Nineteen rounds of changes to a nanobody against a DUF1902 domain protein

The target in this talk was a DUF1902 domain-containing protein from the bacterium Eremococcus coleocola; DUF stands for "domain of unknown function". The stretch used may be one domain of a longer protein.

Target sequence: MYYYFEKNKGKWHVKLDGKDKDLLDSFLQVEGASFADLIMDAIQEVKTSRQKSEFSGNTFSLNLDSNQALISDELGEQEIKLTSQDFISIFLFWSRLSRR

The binder was a nanobody, a single antibody domain that reaches its target mostly through three loops, the CDRs. Residues are numbered straight along each chain, not by an antibody scheme.

Starting binder sequence: QVQLQESGGGLVQPGGSLRLSCAASGRIFSDDYMSWFRQAPGKEREFVAVAPWSGGIQFYADSVQGRFTVSRDDAKNTVYLQMNSLKPEDTAVYYCAILTLEGIPSDKTYWGQGTQVTVSS

Computed backbone of the complex, before any changes:
Amino acid sequence: MYYYFEKNKGKWHVKLDGKDKDLLDSFLQVEGASFADLIMDAIQEVKTSRQKSEFSGNTFSLNLDSNQALISDELGEQEIKLTSQDFISIFLFWSRLSRR
Amino acid sequence: QVQLQESGGGLVQPGGSLRLSCAASGRIFSDDYMSWFRQAPGKEREFVAVAPWSGGIQFYADSVQGRFTVSRDDAKNTVYLQMNSLKPEDTAVYYCAILTLEGIPSDKTYWGQGTQVTVSS
């Protein structure tokens, strides 16, 4: 499994194995810019306390612990799991690419 | 005082290879993201590759995935970019960049001066 970044219509998207439709990218587009500080707080909580943390956005939820990240839509129809290290690396870099 | 120095650029034919290096000085960056960006004439600077830390997963721009490899040597405080199967559209000034993600809100980016890569027949 590998991730890469693509700029499309002025916005950075993360892609998984070349697939276009990815729950991770949807999470970033919908929640990532609007709630970046809250998501970063959840990441910092896991990194410093090694306890579980969670973030609930408008459309998606993130459950994070020291080993795994679980992203699910609020309808419960889809979810994706990745290592917390991969999620953290992707989110921090995506957030940086998307402007500060 | 932090300084980043790129090297290894040059002129190469299509299909050729180059290896870029960027040595950092003034601070140890073992916990920071080491990355490469590029800027072609008349275009905005764009992301190429990032190595978040040693042994971690690397990320690439779609346009270079499968052709470029980023790596780092933390003992030398250095990031590398191996560029294979080069195409004319890879012609650009390549910049190394180190992103410090020490905490909210203290994001800082250090940039090198750039090294020219030209891919031409």
């Amino acid at each position: 499994m590998y991730y890469y970044f693509e700029k499309n219509k002025g916005k950075w998207h993360v892609k998984l194995d070349g697939k276009d439709k990815d729950l991770l990218d949807s999470f970033l587009q919908v929640e990532g810019a609007s709630f970046a500080d809250l998501i970063m707080d959840a990441i910092q909580e896991v990194k410093t306390s090694r306890q579980k943390s969670e973030f609930s956005g408008n459309t998606f939820s993130l459950n994070l612990d020291s080993n795994q990240a679980l992203i699910s839509d609020e309808l419960g129809e889809q979810e994706i799991k990745l290592t917390s290290q991969d999620f953290i690396s992707i989110f921090l870099f995506w957030s940086r690419l998307s402007r500060r | 005082q932090v300084q980043l120095q790129e090297s290894g650029g040059g002129l190469v034919q299509p299909g050729g290879s180059l290896r870029l290096s960027c040595a950092a000085s003034g601070r140890i960056f073992s916990d920071d993201y080491m990355s490469w960006f590029r800027q072609a004439p008349g275009k905005e600077r764009e992301f190429v590759a990032v190595a978040p830390w040693s042994g971690g997963i690397q990320f690439y721009a779609d346009s270079v995935q499968g052709r470029f490899t980023v790596s780092r040597d933390d003992a030398k405080n250095t990031v590398y970019l191996q560029m294979n199967s080069l195409k004319p559209e890879d012609t650009a000034v390549y910049y190394c960049a180190i992103l410090t993600l020490e905490g909210i809100p203290s994001d800082k980016t250090y940039w090198g001066q750039g090294t020219q890569v030209t891919v031409s027949s």

Structures and binding verdicts alike were computed, and nothing here was measured at the bench. Whether any of these designs really binds is unknown.

In the starting model, the binder lay across a helical face of the target and the edge of a strand. The centre was oily. The binder's Phe47, a framework residue, sat among the target's Phe5, Trp12, Phe93 and Leu97, while Phe37 touched Leu97 and Val50 touched Phe93. Along the strand, the backbones of the binder's Tyr60 and Asp62 hydrogen-bonded to the backbone of the target's Phe5. CDR3 reached toward a more polar end of the helices, where the target shows Arg96 and Arg99. Each round made its change on the best design so far, which I'll call the reference.

Round one was Phe59Gln, in CDR2. In the starting design, Phe59 touched the target's Tyr3, Phe5, Ser89 and Ile90, bridging strand and helix. When Phe59Gln was introduced, the complex with the target was predicted to be weaker. The model could not place Gln59's contacts with confidence. A likely reason is that a polar amide is a poor substitute for an aromatic ring among mostly oily neighbours. The starting design remained the reference.

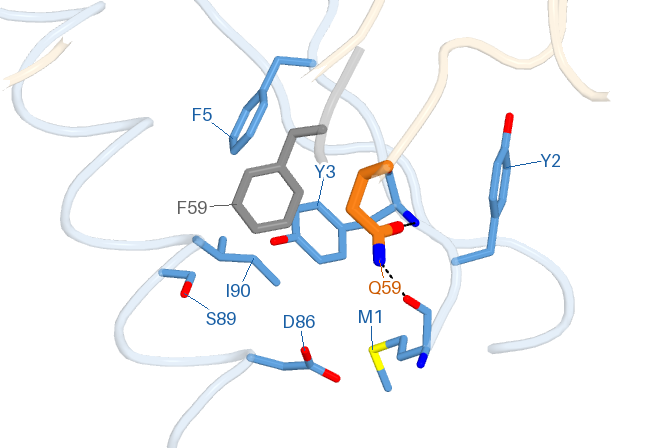
Close-up of Phe59Gln with the target's Tyr3, Phe5, Ser89 and Ile90 among the residues drawn; the old side chain is gray, the new one orange and the target's residues blue. The close-ups each come from a single predicted structure, whose polar contacts are dashed; the description keeps to bonds found in a majority of the models.

Round two was Tyr33Phe, in CDR1. Tyr33 lay against the target's Ser89 and Phe93. The change takes away one hydroxyl group and keeps the ring. For Tyr33Phe, the binding call was a predicted improvement on the reference. Phe33 kept both contacts and added Leu92. Elsewhere, Phe59 now touched Phe93, and the backbone of Thr100 hydrogen-bonded to Arg96. The plain ring probably suited this oily patch better than one carrying a polar group. Tyr33Phe was carried forward.

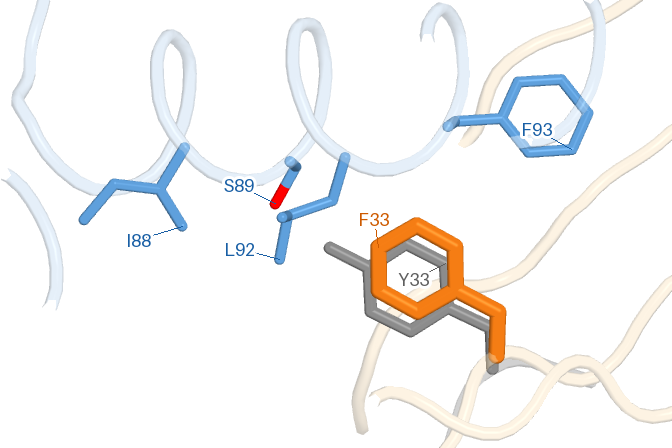
Close-up of Tyr33Phe, with the target's Ile88, Ser89, Leu92 and Phe93 drawn.

Round three made two changes in CDR3, Leu99Asn and Leu101Tyr. In the reference, Leu99 touched the target's Phe93 and Arg96, and Leu101 touched Leu92. Applied together to this binder, they were predicted to yield a much looser binder of the target. Neither new side chain could be positioned reliably, so the contacts do not say which one did the harm. Losing an oily side chain beside Phe93 may have contributed. The reference stayed as it was.

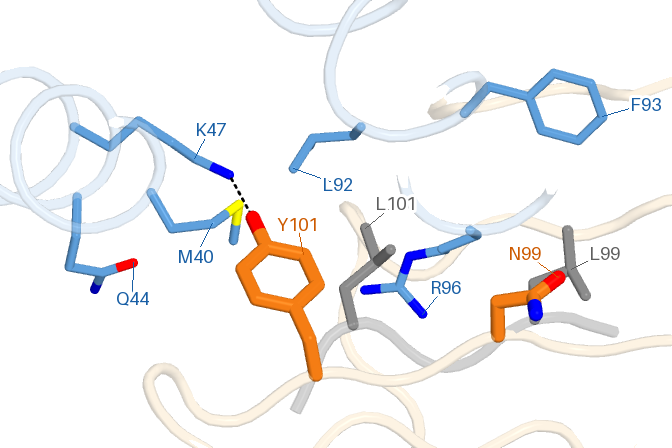
Close-up of Leu101Tyr and Leu99Asn, with Leu92, Phe93 and Arg96 among the target residues drawn.

Round four was Asp107Gly, also in CDR3. Asp107 packed against the target's Arg96 and formed salt bridges with both Arg96 and Arg99. The change removes the whole side chain and its negative charge. In the Asp107Gly variant, the interaction with the target was predicted to be about preserved. The backbone of Gly107 hydrogen-bonded to Arg99, and so did the backbone of Pro105. Ile104 gave up Arg99 and picked up Leu92. These new contacts may have made up for the lost charge pairing. With no clear gain, the reference kept Asp107.

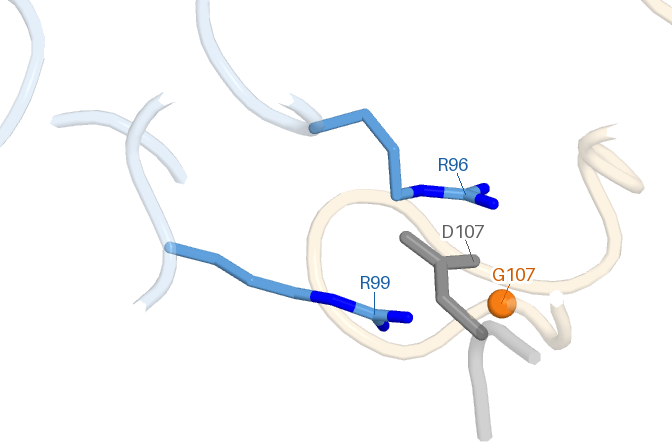
Close-up of Asp107Gly, with the target's Arg96 and Arg99 drawn.

Round five paired Val50Ile in CDR2 with Leu101Phe in CDR3. Val50 touched the target's Phe93, and Leu101 touched Leu92. Relative to the reference, the pair was predicted to be roughly neutral for binding the target. Ile50 still met Phe93, while Phe101 kept Leu92 and added Arg96. Both changes swap one oily side chain for a larger one, which may be why so little moved. The pair was not carried forward.

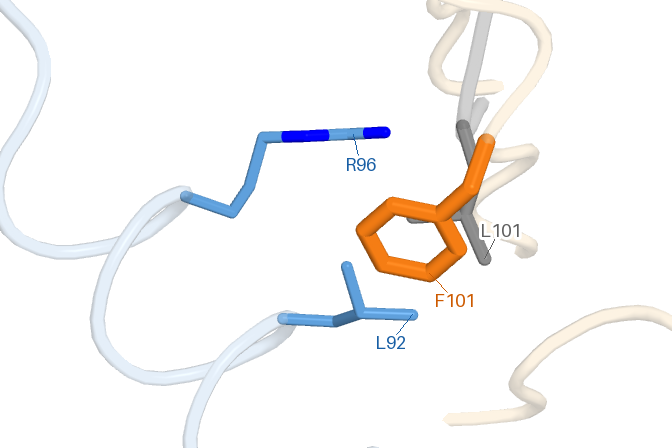
Close-up of Leu101Phe, with the target's Leu92 and Arg96 drawn.

Round six was another pair, Phe33Leu in CDR1 and Thr100Leu in CDR3. Phe33 lay on the target's Ser89, Leu92 and Phe93, and the backbone of Thr100 hydrogen-bonded to Arg96. The entry for this pair read as a predicted regression from the reference. Neither leucine's contacts came out clearly in the model, so the two effects cannot be separated. Leu33 is still oily but has no ring, and that loss may have mattered beside Phe93. The reference kept Phe33 and Thr100.

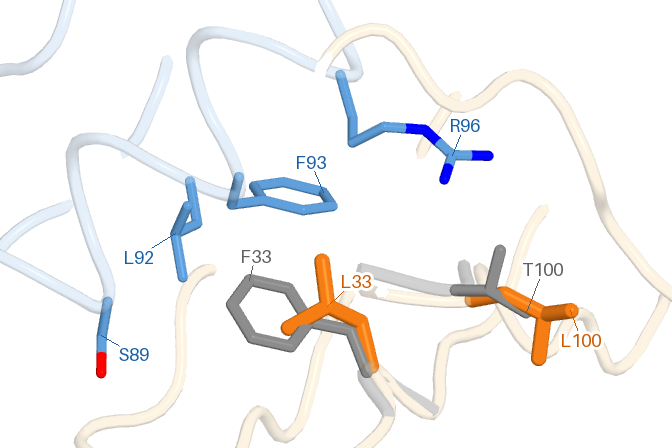
Close-up of Phe33Leu and Thr100Leu, with the target's Ser89, Leu92, Phe93 and Arg96 drawn.

Round seven was Pro105Tyr, in CDR3. Pro105 had no lasting contact with the target. The change puts a large side chain, with a ring and a hydroxyl, where a compact one had been. When Pro105Tyr was introduced, the complex with the target was predicted to be tighter. Tyr105 lay against the target's Met40 and hydrogen-bonded to Asp41. The loop shifted its other contacts too: Ile104 gained Gln44 and lost Arg99, the backbone of Ser106 hydrogen-bonded to Arg96, and Leu101 and Asp107 lost their packing on Leu92 and Arg96. Tyrosine probably helped by offering both an oily face and a polar group to a mixed patch. Pro105Tyr joined the reference.

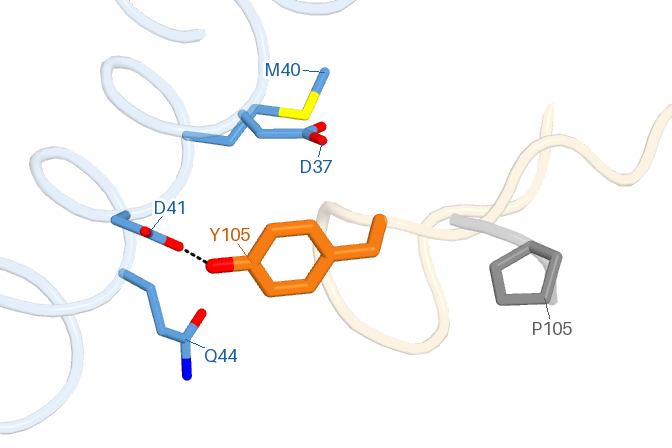
Close-up of Pro105Tyr, the old binder laid onto the new pose, with the target's Asp37, Met40, Asp41 and Gln44 drawn.

Round eight was Ser106Asp, right beside the new tyrosine. Ser106 met the target through its backbone, which hydrogen-bonded to Arg96. The change brings a negative charge close to a positive residue. For Ser106Asp, the binding call was a predicted weakening relative to the reference. Asp106 held no stable contact, and the backbone hydrogen bond was gone, although Leu101 touched Leu92 again. The larger side chain may have disturbed a tight spot, at a cost that its charge did not repay. Ser106 stayed.

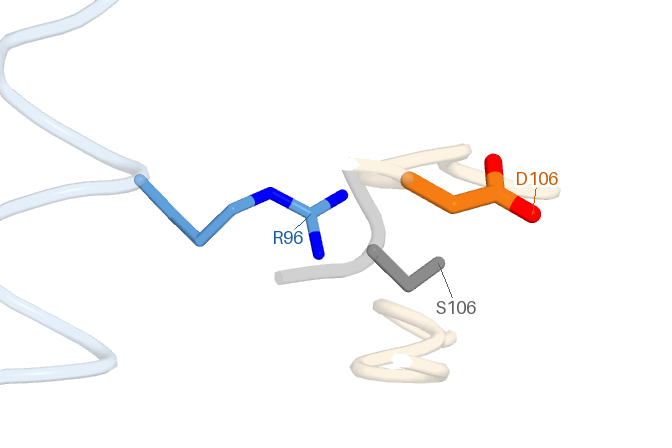
Close-up of Ser106Asp, with the target's Arg96 drawn.

Round nine was Pro52Phe, in CDR2. Pro52 touched the target's Ser89. Applied to this binder, Pro52Phe was predicted to yield a looser binder of the target. Phe52 did keep Ser89 and add Phe93, but its neighbours paid: Phe59 lost both Ser89 and Phe93, and Ile57 lost Tyr3. The likely reason is bulk, with the new ring crowding out contacts that were already there. The reference kept Pro52.

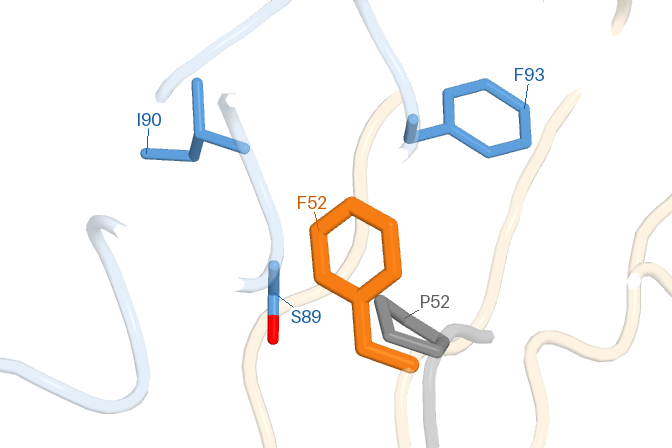
Close-up of Pro52Phe, with the target's Ser89, Ile90 and Phe93 drawn.

Round ten was Thr100Gly, in CDR3. Thr100's contact was a hydrogen bond from its backbone to the target's Arg96. The change strips away the side chain and leaves the backbone. In the Thr100Gly variant, the interaction with the target was predicted to be about preserved. Gly100 made the same backbone hydrogen bond to Arg96, which suggests that threonine's side chain contributed little here. The reference was unchanged.

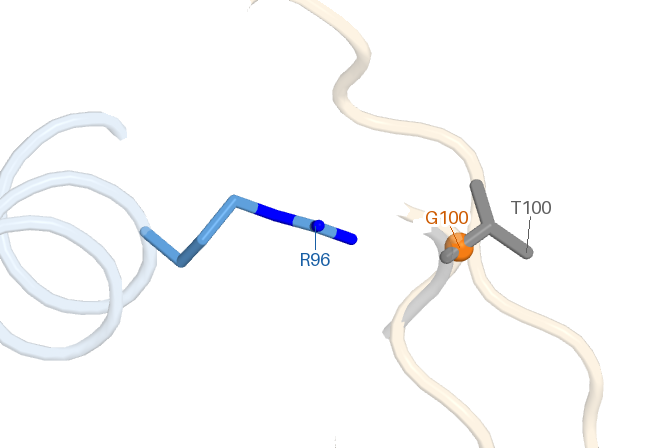
Close-up of Thr100Gly, with the target's Arg96 drawn.

Round eleven returned to position 106 with Ser106Lys. In the reference, the backbone of Ser106 still hydrogen-bonded to the target's Arg96. This time the change brings a long side chain with a positive charge. Relative to the reference, Ser106Lys was predicted to be detrimental to binding the target. Lys106 found no settled contact and the backbone hydrogen bond disappeared. Leu101 gained Leu92 and Asp107 gained Arg96, but Phe47 lost Phe5. Since opposite charges had now both fared worse at this position, size looks a likelier common cause than charge. Ser106 stayed in the reference.

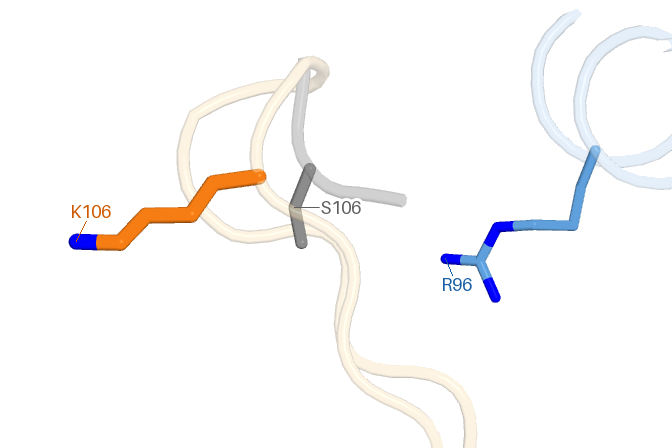
Close-up of Ser106Lys, with the target's Arg96 drawn.

Round twelve was Phe33Asp, in CDR1. Phe33 rested on the target's Ser89, Leu92 and Phe93. The change swaps a ring for a short, negatively charged side chain. The entry for Phe33Asp was a predicted regression from the reference, and a large one. Asp33 only grazed Ser89 and Phe93. Trp53 lost Gln85 and Ser89, and Phe47 lost Leu97. There were gains, with Phe37 touching Phe93, Ser54 touching Gln85, and the backbone of Ile57 hydrogen-bonding to Asp86. A charge placed against an oily patch, with no partner there to pay for it, is the probable reason. Phe33 remained.

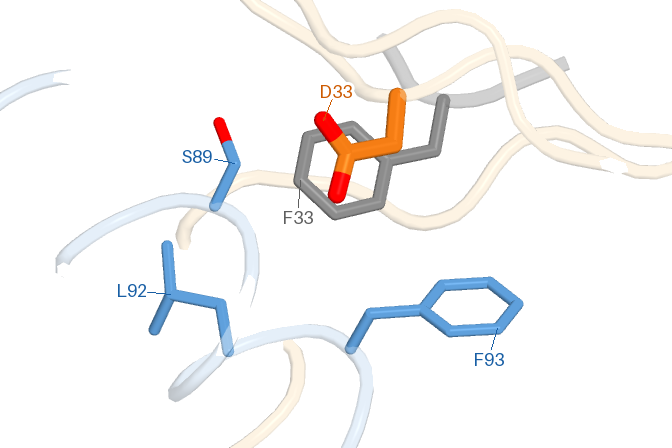
Close-up of Phe33Asp, with the target's Ser89, Leu92 and Phe93 drawn.

Round thirteen was Ile57Thr, in CDR2. Ile57 packed against the target's Tyr3 and Asp86. The change trades an oily side chain for a smaller one with a hydroxyl. When Ile57Thr was introduced, the complex with the target was predicted to be tighter. Thr57 gave up the packing and formed a hydrogen bond to Asp86, while Phe59 lost its contact with Phe93. A polar group probably answers a charged aspartate better than an oily one does. Ile57Thr was carried forward.

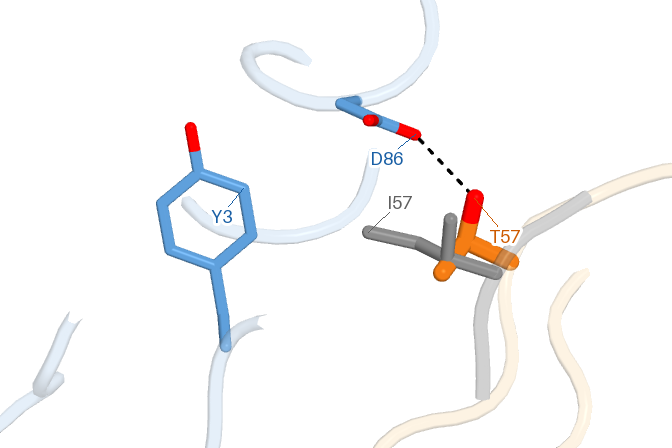
Close-up of Ile57Thr, with the target's Tyr3 and Asp86 drawn.

Round fourteen paired Gly56Ala in CDR2 with Gly103Asn in CDR3. Gly56 had no stable contact, and Gly103 just brushed the target's Gln44. For the pair, the binding call was a predicted improvement on the reference. Ala56 now packed against Gln85, and Asn103 made only slight contact with Arg96. Ile104 lost Lys47. The added methyl group at position 56 may have helped by filling space beside Gln85, but the two changes were never tested apart, so the credit stays shared. Both joined the reference.

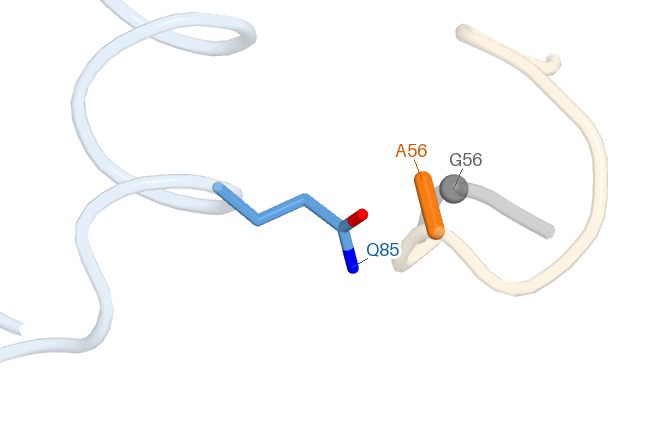
Close-up of Gly56Ala, with the target's Gln85 drawn.

Round fifteen was Ile104Val, in CDR3. Ile104 packed against the target's Met40, Ile43 and Leu92. The change makes an oily side chain slightly smaller. Applied to this binder, Ile104Val was predicted to yield a looser binder of the target. Val104 kept Met40 and Leu92, lost Ile43, and touched Gln44 and Lys47 instead. Leu101 gained Leu92. The shorter side chain probably filled the oily site less well. Ile104 stayed.

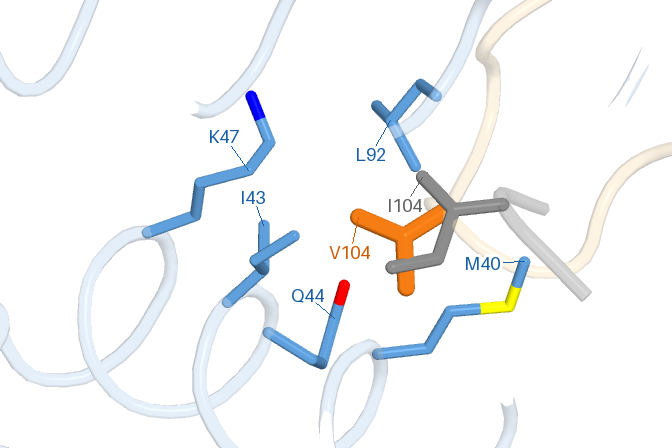
Close-up of Ile104Val, with the target's Met40, Ile43, Gln44, Lys47 and Leu92 drawn.

Round sixteen came back to position 107 with Asp107Ala. In this later reference, Asp107 made only light contact with the target's Arg96 and Arg99. In the Asp107Ala variant, the interaction with the target was predicted to be weakened. Ala107 packed against Arg96, but the backbone of Ser106 lost its hydrogen bonds to both arginines. Gains elsewhere did not rescue it: Trp53 touched Ile88, the backbone of Thr57 hydrogen-bonded to Asp86, and Gln65 touched Tyr4. Removing a negative charge near two arginines may have cost something here, even though glycine had been tolerated in the earlier reference. Asp107 stayed.

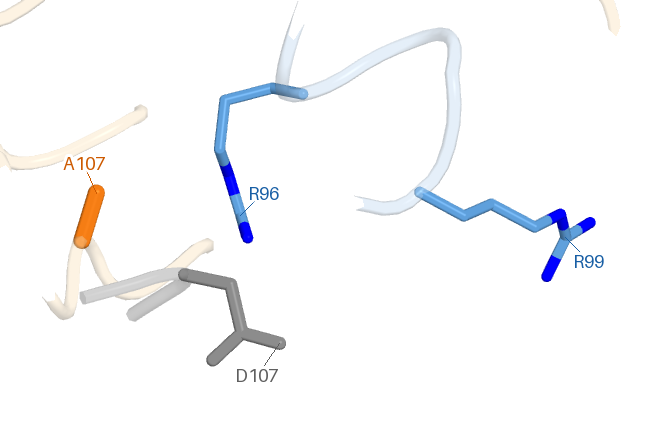
Close-up of Asp107Ala, with the target's Arg96 and Arg99 drawn.

Round seventeen combined Phe33Tyr, which restored the starting residue in CDR1, with Thr100Arg in CDR3. Phe33 touched the target's Ser89, Leu92 and Phe93, and the backbone of Thr100 hydrogen-bonded to Arg96. Relative to the reference, the pair was predicted to be strongly detrimental to binding the target. Tyr33 kept Leu92 and Phe93 but lost Ser89, and Arg100 found no lasting contact. Ser106's backbone hydrogen bond to Arg96 went, as did Ile104's contact with Leu92 and Asp62's with Glu6; Tyr105 gained Asp37. Bringing a second positive charge near Arg96 may have hurt, but the pair cannot be split. Neither change was kept.

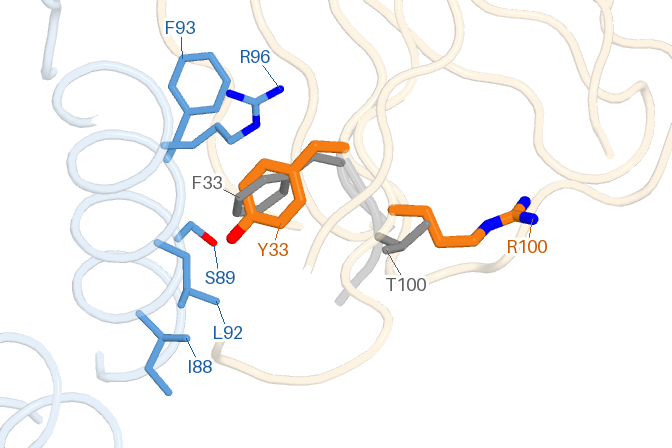
Close-up of Phe33Tyr and Thr100Arg, with the target's Ile88, Ser89, Leu92, Phe93 and Arg96 drawn.

Round eighteen was Ser106Asn. By now the backbone of Ser106 hydrogen-bonded to both Arg96 and Arg99 of the target. The change adds a larger, uncharged polar side chain. The entry for Ser106Asn was a predicted regression from the reference, again a large one. Asn106 kept no firm contact, and both backbone hydrogen bonds were lost. Leu101 gained Leu92, Asp107 gained Arg96, and Tyr105's side chain hydrogen-bonded to the backbone of Asp41, yet the verdict was still poor. As with aspartate and lysine, the extra size is the likeliest shared problem. Ser106 stayed.

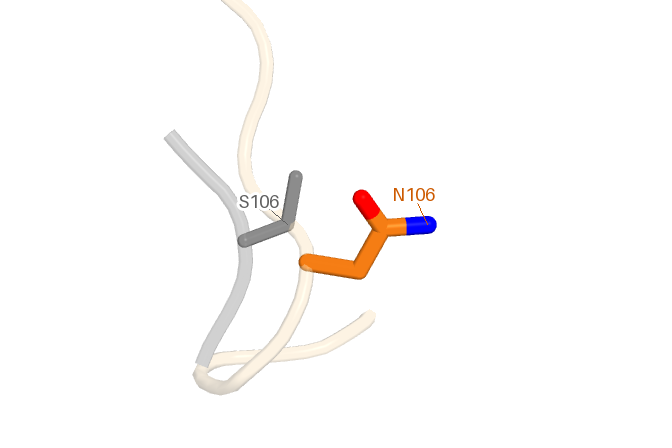
Close-up of Ser106Asn, where no target residue is close enough to be drawn.

Round nineteen was Leu101Ile, in CDR3. Leu101 lightly brushed the target's Leu92 and Arg96. The change alters the shape of the side chain but hardly its size or oiliness. When Leu101Ile was introduced, the complex with the target was predicted to be about the same. Ile101 made the same light contacts, though the backbone of Ser106 lost its hydrogen bond to Arg99. Such a similar side chain at a lightly used position probably had little to change. The reference kept Leu101.

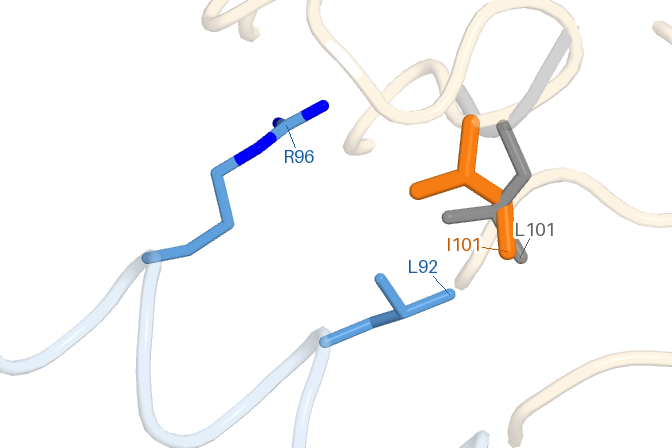
Close-up of Leu101Ile, with the target's Leu92 and Arg96 drawn.

That left the design from round fourteen as the overall best. It carried Tyr33Phe, Gly56Ala, Ile57Thr, Gly103Asn and Pro105Tyr, and it was predicted to bind far better than the starting design.

Final binder sequence: QVQLQESGGGLVQPGGSLRLSCAASGRIFSDDFMSWFRQAPGKEREFVAVAPWSGATQFYADSVQGRFTVSRDDAKNTVYLQMNSLKPEDTAVYYCAILTLENIYSDKTYWGQGTQVTVSS

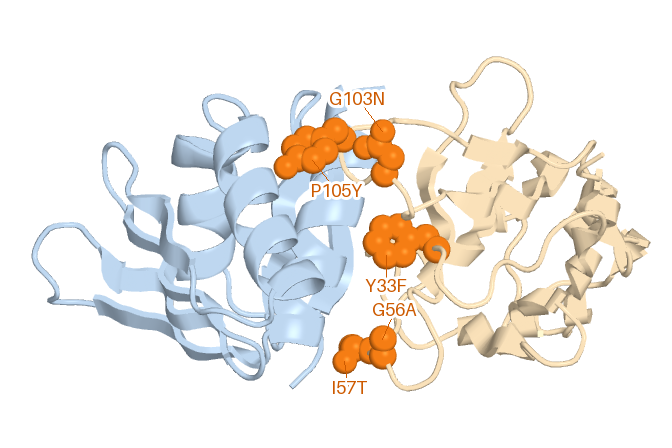
The whole final complex, with the target in pale blue, the binder in pale orange, and the side chains that differ from the start as orange spheres.

So what do the predictions say this target wants from a binder? First, an oily, aromatic centre over Leu92 and Phe93. They favored phenylalanine at position 33: aspartate was far worse, tyrosine was worse when tested alone in the starting design, and leucine also lost, though alongside a second change. Phe59 belongs to the same surface, and glutamine did not replace it. Phe47 sits deep in the oily contacts but was never varied, so its importance is inferred from the model alone.

Second, polar groups where the target is polar. Threonine at 57, beside Asp86, and tyrosine at 105, beside Met40 and Asp41, were both favored. Alanine at 56 and asparagine at 103 were favored only as a pair.

Third, a CDR3 that fits closely. Ile104 did better than the shorter valine. Serine at 106 beat aspartate, lysine and asparagine, and all three lost its backbone hydrogen bond to Arg96, so a small residue looks best there. Asp107 is the safer choice near the arginines: alanine was worse, while glycine was about equal in an earlier design.

Some positions were forgiving. Thr100 tolerated glycine, and Leu101 tolerated isoleucine, as well as phenylalanine when paired with Val50Ile. The predictions advise against charge on the oily patch at 33, a bulky ring at 52 and larger side chains at 106. They also give reason for caution about a positive charge at 100 and about replacing Leu99 with a polar residue, though each of those was tested only together with another change.